A histidine sat in a loop just beyond the end of a β-strand, on the rim of a site made largely of strands and rich in leucine and isoleucine. The site belonged to a bacterial CopG family transcriptional regulator, the target of a 94-residue minibinder.

Target sequence: MSKHILAILVGKRKETAVNVQKILTGWGCMIKSRLGLHDGTLDKCSESGLIILELVGELEKMEELHRKLELLEDVHAKLVSLTLDK

Starting binder sequence: DDDDEEAIILAAILLVAIAIIYLEENGIEVSDELKLKLDPDAPGSPITATFGDYTLEGFNISFDKETKILYQTIRLPDGEEIPKAAEVDEYRNQ

Here is the predicted structure of the unmutated complex.
């Protein structure tokens, strides 16, 4: 079984998080789940630092989303394929 | 059993994301392929993510369906163990 995961590191500036959300809103049909992390370096009032998406659909579209996120300042995204060995 | 599989899949997703961050923080280029090994026949057994010579493990995995919080302890390649809690939003339910 294969899964596609997009890990997104988002800079601390408020504008950066807004720009990421604008992009993700337009791609919601390809997002099965979103994981939001709390770690020891962030509290609930701070800007999001890490977003993890489980994607569904065409790989070409997933790569397009990856490229759009990579164009943003202070955003780093990595699209990876996972093979689950059951 | 289906509930255990969902928790393990979510844990695998979180483990890979943490692996990516760890590798990049240490200046190691992350490829597009990470190998992940699960053993669903042994609940509570660690899952592993391997990239080159680096291995991370996830264990103590549970998913609370009422709160939508995934719990996992992650062992880094240097042996440090960090507990993580991740809020899970199901964006598409169709």
């Amino acid at each position: 079984m294969s899964k596609h995961i997009l890990a997104i590191l988002v800079g601390k500036r408020k504008e950066t998080a807004v720009n990421v959300q604008k992009i993700l809103t337009g791609w919601g049909c390809m997002i099965k789940s979103r994981l939001g992390l709390h770690d020891g370096t962030l509290d609930k009032c701070s800007e999001s630092g890490l977003i993890i998406l489980e994607l569904v659909g065409e790989l070409e579209k997933m790569e397009e989303l990856h490229r759009k996120l990579e164009l943003l300042e202070d955003v780093h995204a990595k699209l990876v394929s996972l093979t689950l060995d059951k | 059993d289906d509930d255990d599989e969902e928790a393990i899949i979510l844990a695998a997703i979180l483990l890979v994301a943490i692996a990516i961050i760890y590798l990049e923080e240490n200046g190691i280029e992350v490829s597009d392929e990470l190998k992940l090994k699960l053993d669903p026949d042994a609940p509570g057994s660690p899952i592993t993510a391997t990239f080159g010579d680096y291995t991370l493990e996830g264990f103590n995995i549970s998913f609370d369906k009422e709160t939508k919080i995934l719990y996992q302890t992650i062992r880094l390649p240097d042996g440090e163990e960090i507990p993580k809690a991740a809020e899970v939003d199901e964006y598409r339910n169709q």

All structures and effects on binding described here were computed rather than measured.

In the starting model, the binder's first helix lay across the target's strands, reaching I5, L50, I52, V80 and L82. The binder's sixth strand paired with the target strand running from K32 to G36, just ahead of the histidine, H38, while its first strand touched target L84. Each variant was made from, and compared with, the best design so far, called the template. Mutations always refer to the binder.

## S31Q

The loop mutation S31Q weakened the modelled interaction. The serine had made no steady contact with the target, yet with glutamine the binder could no longer be placed reliably. The contacts offered no explanation, and the starting design remained the template.

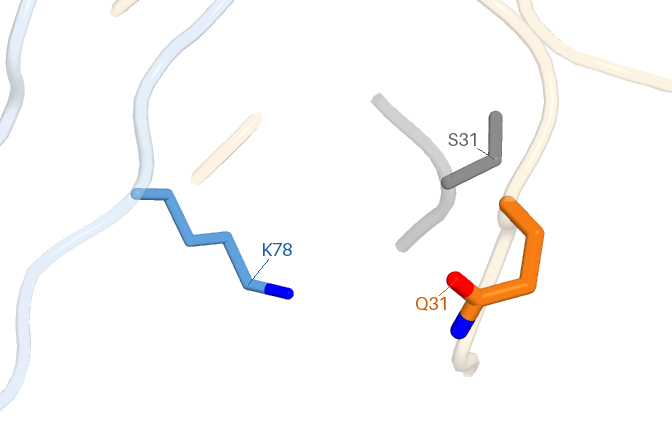
S31Q near target K78, with the old side chain in gray, the new one in orange and target residues in blue. Dashes in these pictures mark polar contacts in a single prediction; the text follows the consensus of the predictions, so the two can differ.

## E5A

E5A, early in the first helix, was predicted to be damaging. The glutamate had no lasting partner on the target, and the alanine variant had no dependable binding pose. Acidic residues often stabilize the start of a helix, so the cost may have been indirect.

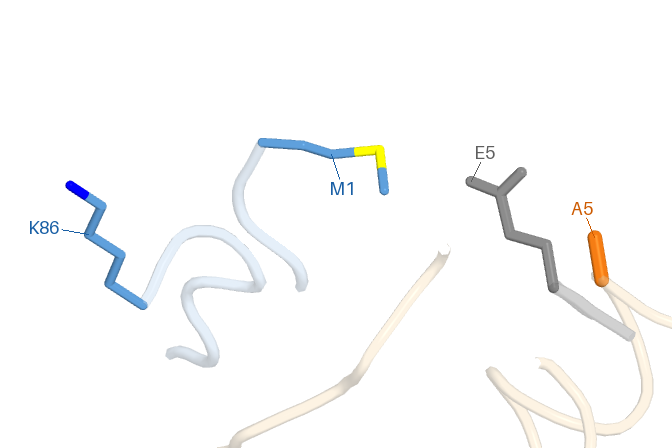
E5A shown with target M1 and K86.

## D32E/R92L

Changing two loop residues, D32E/R92L, gave weaker predicted binding. Binder D32 had only grazed target S81, whereas R92 had shared a backbone hydrogen bond with target K32. The variant's position on the target was uncertain, and the effects of the longer acid and the lost positive charge could not be separated.

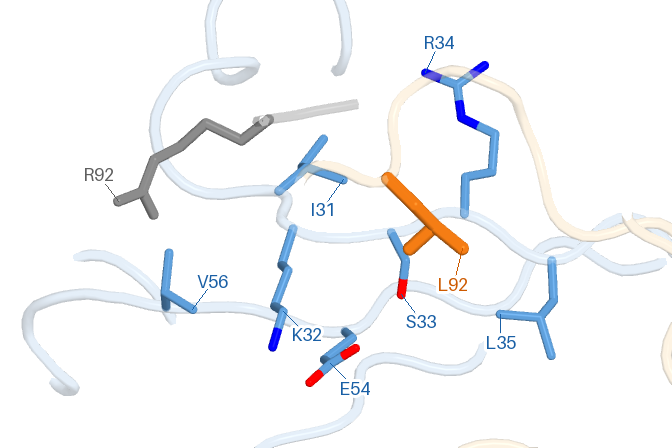
R92L beside target residues I31 to L35, with the variant laid onto the earlier design's pose.

## A86L

A86L, in the sixth strand, underperformed in silico. The alanine had rested against target L35, and with leucine no reliable complex emerged. Both residues are hydrophobic, so a plausible inference was that the larger one lacked room where the two chains met.

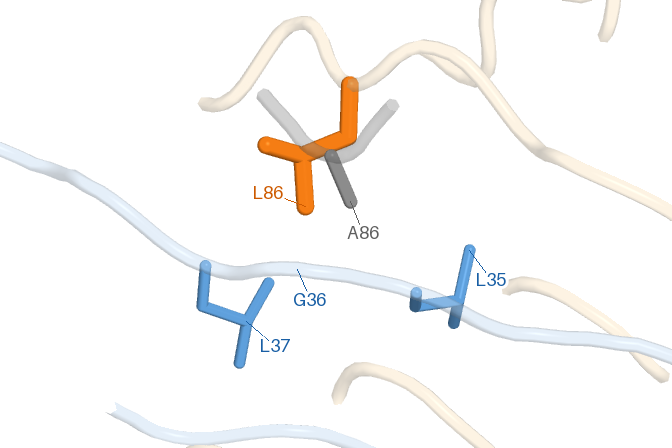
A86L next to target L35, G36 and L37.

## E87L

E87L, also in the sixth strand, was predicted to be tolerated, with essentially no change. The glutamate had packed against target H38 and hydrogen-bonded to it. Leucine did neither but preserved the backbone bond to target G36, while binder R92 lost its backbone bond to target K32. The histidine contact therefore appeared dispensable. With no gain, the template stayed as it was.

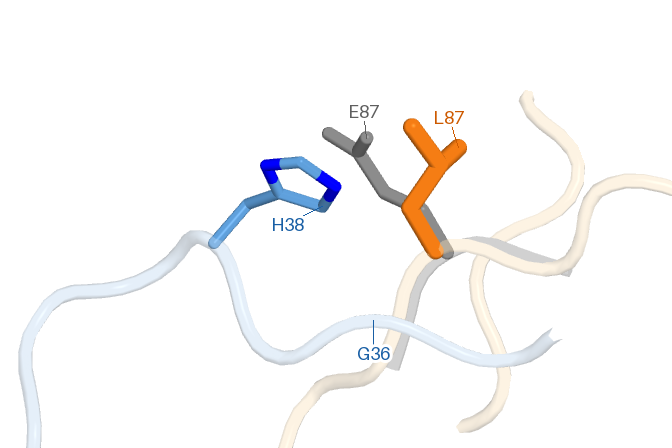
E87L with target G36 and H38.

## S31W/A86N

With S31W/A86N, the modelled interaction grew weaker. Tryptophan replaced a loop serine with no steady target contact, and asparagine replaced the alanine against target L35. No trustworthy pose resulted. A larger, polar group might have fitted poorly against that leucine, but both positions had already proved sensitive alone, so neither could be singled out.

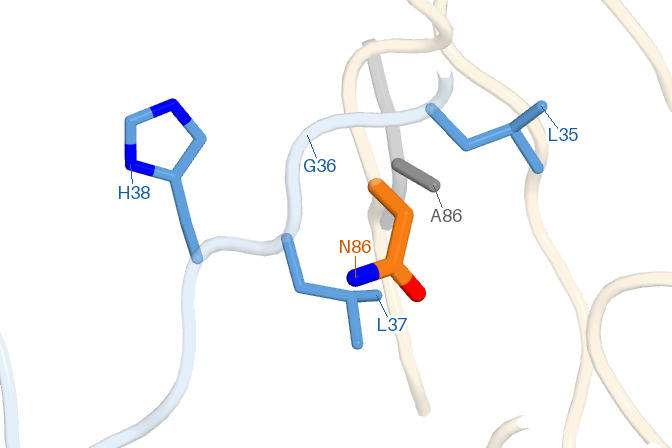
A86N near target L35 to H38, with the variant superposed on the earlier design's pose.

## D89N/Y91F

The sixth-strand pair D89N/Y91F was predicted to be damaging. Binder D89 and Y91 had made backbone hydrogen bonds to target R34 and K32, respectively, and the tyrosine had also leaned on target I31. Although the variant only neutralized a charge and removed a hydroxyl, its binding mode became uncertain. The contacts did not reveal which change mattered.

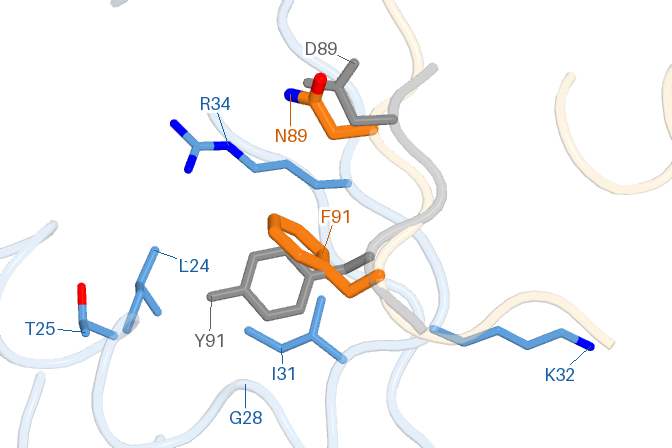
D89N and Y91F with target residues including I31, K32 and R34.

## V16A/L38A

V16A/L38A made predicted binding much stronger. In the first helix, binder V16 had packed against target L82, whereas alanine only brushed L82 and I5. In the first strand, binder L38 gave up its packing on target L84, and the alanine formed a backbone hydrogen bond with target D85.

Binder L34 also gained backbone bonds to target S81 and T83, and binder A12 came to rest on target L84, although binder V88 left target L35. Trimming the side chains seemed to have let the first strand close in and pair with the target's C-terminal strand. The credit belonged to the two mutations jointly, and this variant became the template.

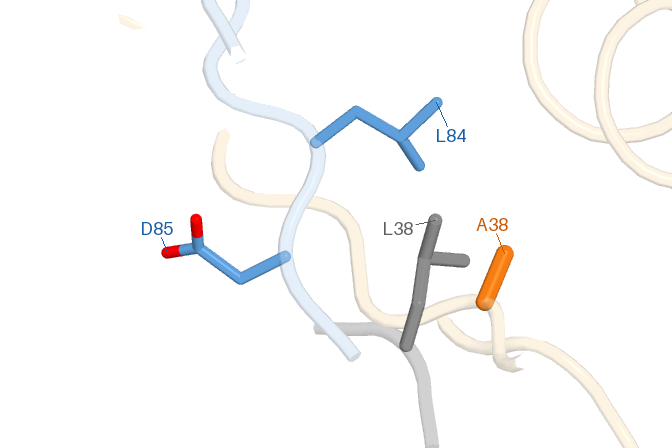
L38A beside target L84 and D85.

## I21N

Predicted binding was far weaker after I21N in the first helix. The isoleucine had packed against target L9 and L50, but asparagine kept only a faint touch on L9. Binder V30 and L34 also lost backbone hydrogen bonds to target K78 and T83. A polar amide was probably a poor substitute between two leucines, and a few packing gains elsewhere did not compensate.

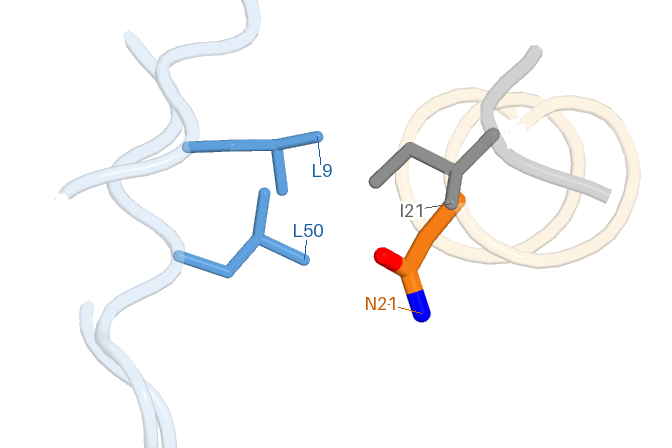
I21N facing target L9 and L50.

## L36F

In the first strand, L36F weakened the modelled interaction. Phenylalanine retained the leucine's packing on target L82 and L84 and its backbone bonds to target T83 and D85. Elsewhere, binder A12 lost contact with target L84, while binder I9, I13 and A16 gained packing. The ring may have crowded the space between helix and strand, though the contacts alone did not explain the decline.

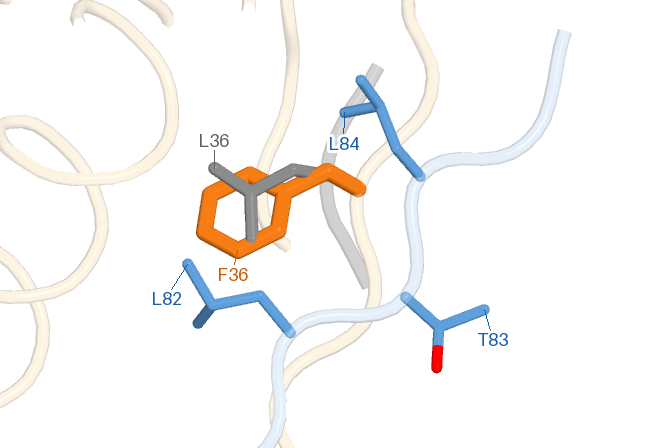
L36F alongside target L82, T83 and L84.

## E87D

E87D outperformed the template in silico. The shorter acid kept the sixth strand's backbone bond to target G36 but no longer packed against target H38. Binder D32 gained a backbone bond to target S81, and binder I9 and A16 gained packing on target K3 and L82. In exchange, binder L36, P40 and K84 lost packing on target L84, K86 and L37, respectively.

Leucine had also abandoned the histidine, on the earlier template and without benefit, so that loss alone was an unlikely cause. Aspartate may instead have allowed a small resettling of the whole interface. The mutation was carried forward in the new template.

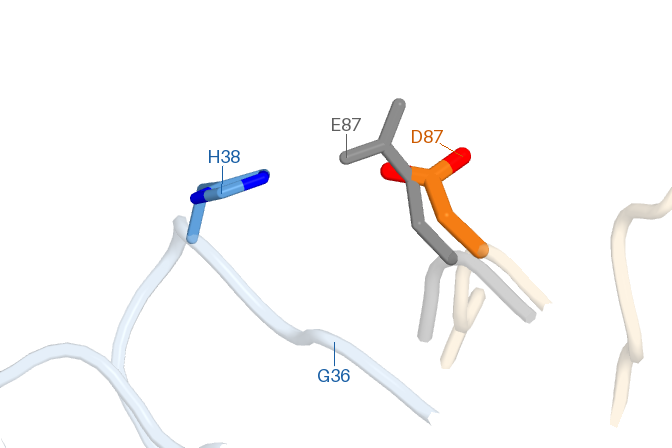
E87D shown with target G36 and H38.

## Y91F

Made alone, Y91F was predicted to be tolerated, leaving the interaction about the same. The ring still packed on target I31 and K32 and now reached R34 as well, and the backbone bond to target K32 survived. Binder K84 lost a hydrogen bond to the backbone of target T41.

The hydroxyl thus seemed unnecessary. This cast suspicion on D89N in the earlier pair, although the templates differed. Tyrosine was retained.

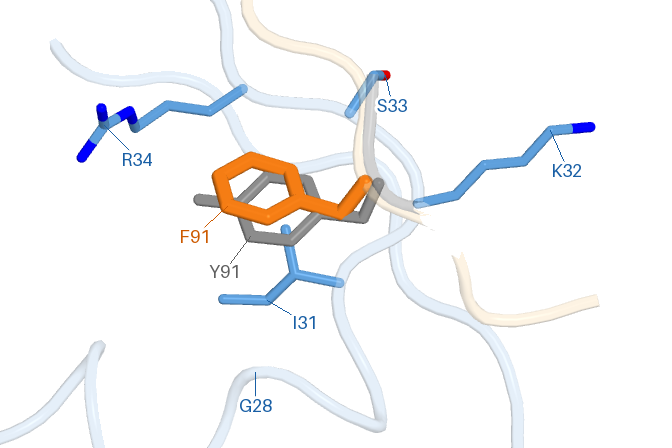
Y91F near target G28 and I31 to R34.

## L76F

L76F, in the fifth strand, gave weaker predicted binding. Leucine had packed against target L42, whereas phenylalanine lay against target K44. Binder D78 and E80 formed new salt bridges with that lysine, and binder L36 regained target L84. The result suggested that these gains were worth less than the snug contact between two leucines, perhaps because salt bridges on a loop must compete with water.

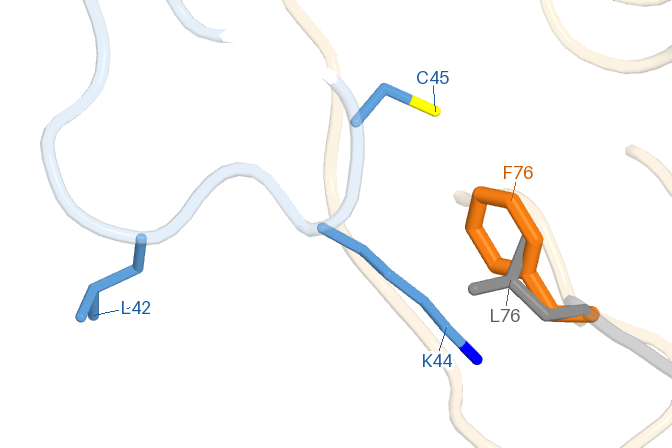
L76F with target L42, K44 and C45.

## K84V

The sixth-strand mutation K84V underperformed in silico. The lysine had formed a salt bridge with target D39, hydrogen-bonded to the backbone of target G40 and T41, and packed on T41. Valine kept only the packing.

Binder A85 picked up a backbone bond to target T41, but among other shifts, binder D32 lost its bond to target S81. The target loop appeared to suit a long side chain whose positive tip could engage both an acid and backbone carbonyls.

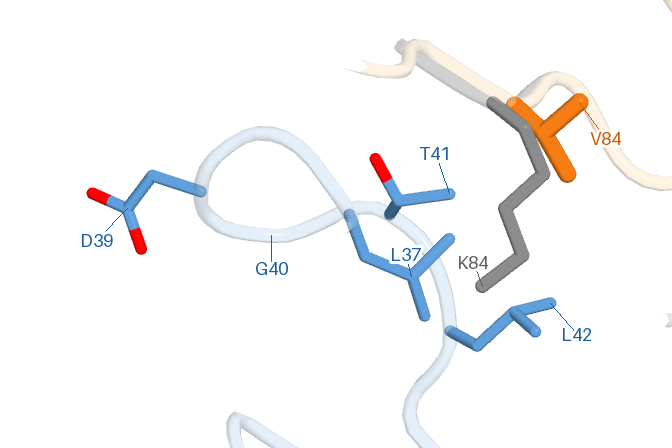
K84V beside target L37 and the loop from D39 to L42.

## K37E/A86S

K37E/A86S was predicted to be severely damaging. Binder K37, in the first strand, had lightly touched target D85 and K86, and binder A86 had packed on target L35. The variant could not be placed on the target with any certainty. Glutamate might have been repelled by target D85, serine might have suited target L35 poorly, or both may have contributed.

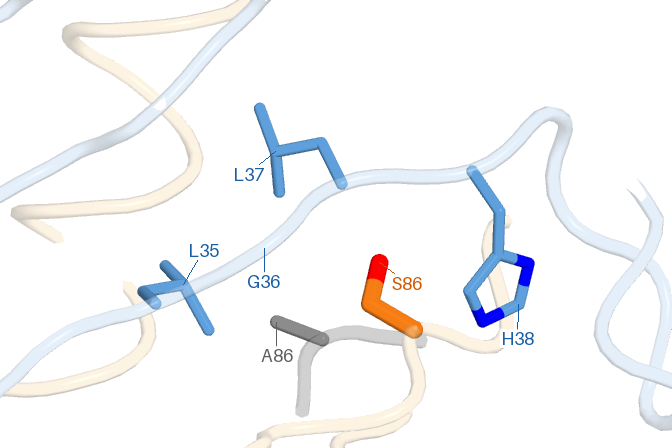
A86S near target L35, G36, L37 and H38.

## K35D

The modelled interaction became much weaker with K35D, a charge reversal in the first strand. The lysine had made only marginal contact with target T83, but aspartate put a negative charge close to target D85. Binder K84 also lost its bond to the backbone of target T41. Repulsion beside the paired strands was the likely cause, a reminder that a residue with little direct contact can still matter through its charge.

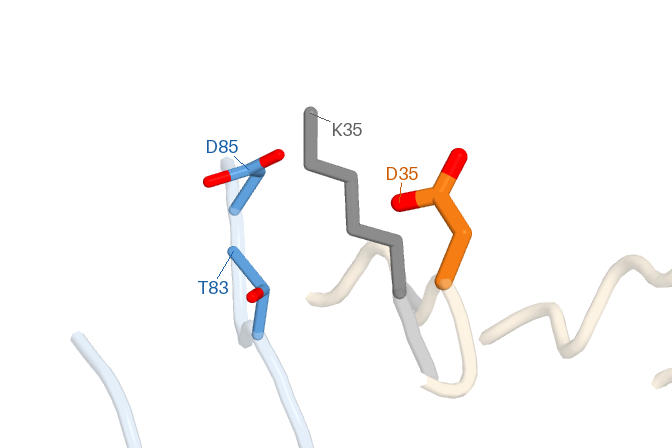
K35D next to target T83 and D85.

## E5K/K37F

Predicted binding was weaker for E5K/K37F. In the first helix, binder E5 had just grazed target M1, and lysine made no steady contact. At binder position 37, phenylalanine packed against target D85, which the lysine had only skimmed.

Binder D39 gained a salt bridge with target K86, but binder D32 and L34 lost their backbone bonds to target S81 and T83. This partial unzipping of the strands plausibly accounted for the decline, though it could not be assigned to either mutation.

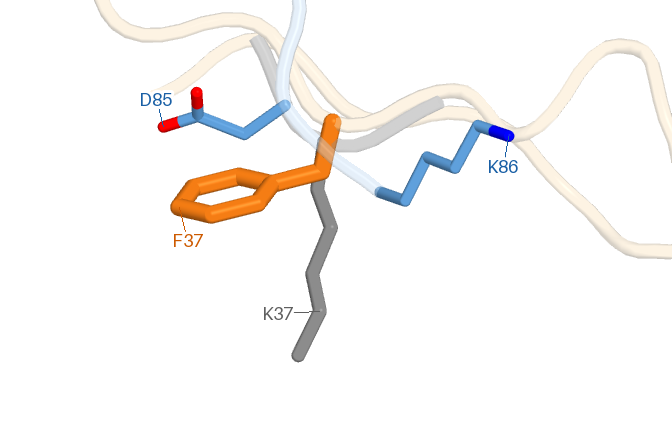
K37F with target D85 and K86.

## I9K

I9K, in the first helix, underperformed by a wide margin in silico. Isoleucine had packed against target M1 and K3, and lysine held on to neither. Along the helix, binder A12 and I13 lost their contacts with target L84 and I5, and binder D32 lost its backbone bond to target S81. A charged side chain probably suited this nonpolar contact poorly, and repulsion from target K3 may have added to the cost.

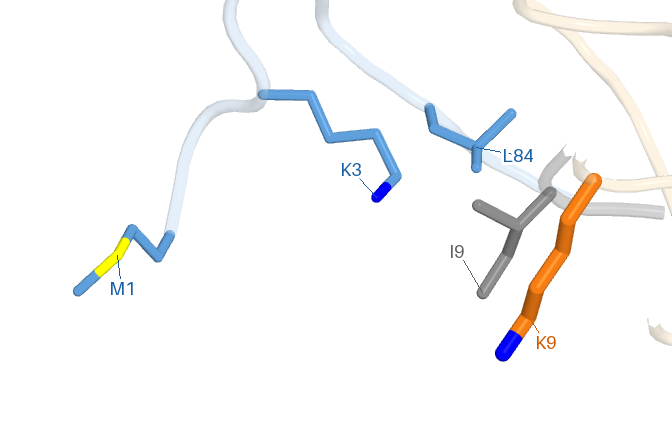
I9K near target M1, K3 and L84.

## The resulting design

The best design overall carried V16A/L38A/E87D. Its interface was modelled with confidence, and its predicted binding was much stronger than that of the starting design.

Final binder sequence: DDDDEEAIILAAILLAAIAIIYLEENGIEVSDELKLKADPDAPGSPITATFGDYTLEGFNISFDKETKILYQTIRLPDGEEIPKAADVDEYRNQ

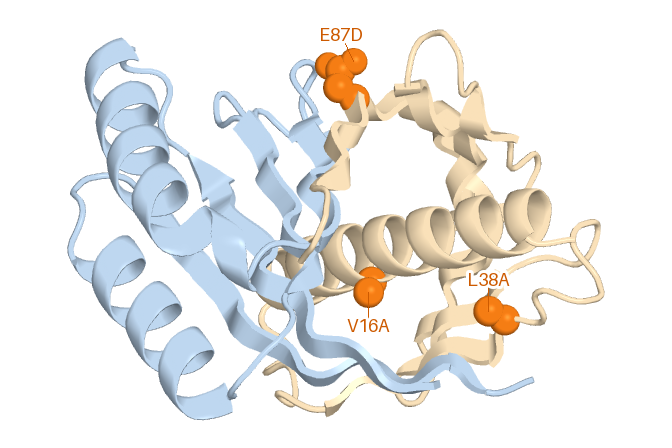
The final complex, with the target in pale blue, the binder in pale orange and side chains that differ from the start as orange spheres.

The predictions favored a binder that laid a hydrophobic helix across the target's strands and paired with them on two edges. On the helix, binder I9 against target M1 and K3, and I21 against target L9, L42 and L50, needed nonpolar side chains. Binder I13, A17 and I20 filled out this surface but were not varied. Alanine at binder positions 16 and 38, tested only together, accompanied closer backbone pairing with target S81, T83 and D85, and leucine did better than phenylalanine at binder position 36.

Along the other edge, target K32 to G36, the models favored alanine at binder position 86, aspartate at 87 and either tyrosine or phenylalanine at 91, with no need to contact target H38. The adjoining target loop was best served by binder K84 near D39 and binder L76 against L42.

The predictions argued against polar or charged residues on the helix's contact face, extra bulk at binder positions 36, 76 and 86, and an acid near target D85, as at binder position 35. They also favored leaving binder E5 and S31 alone, despite their scant contact with the target.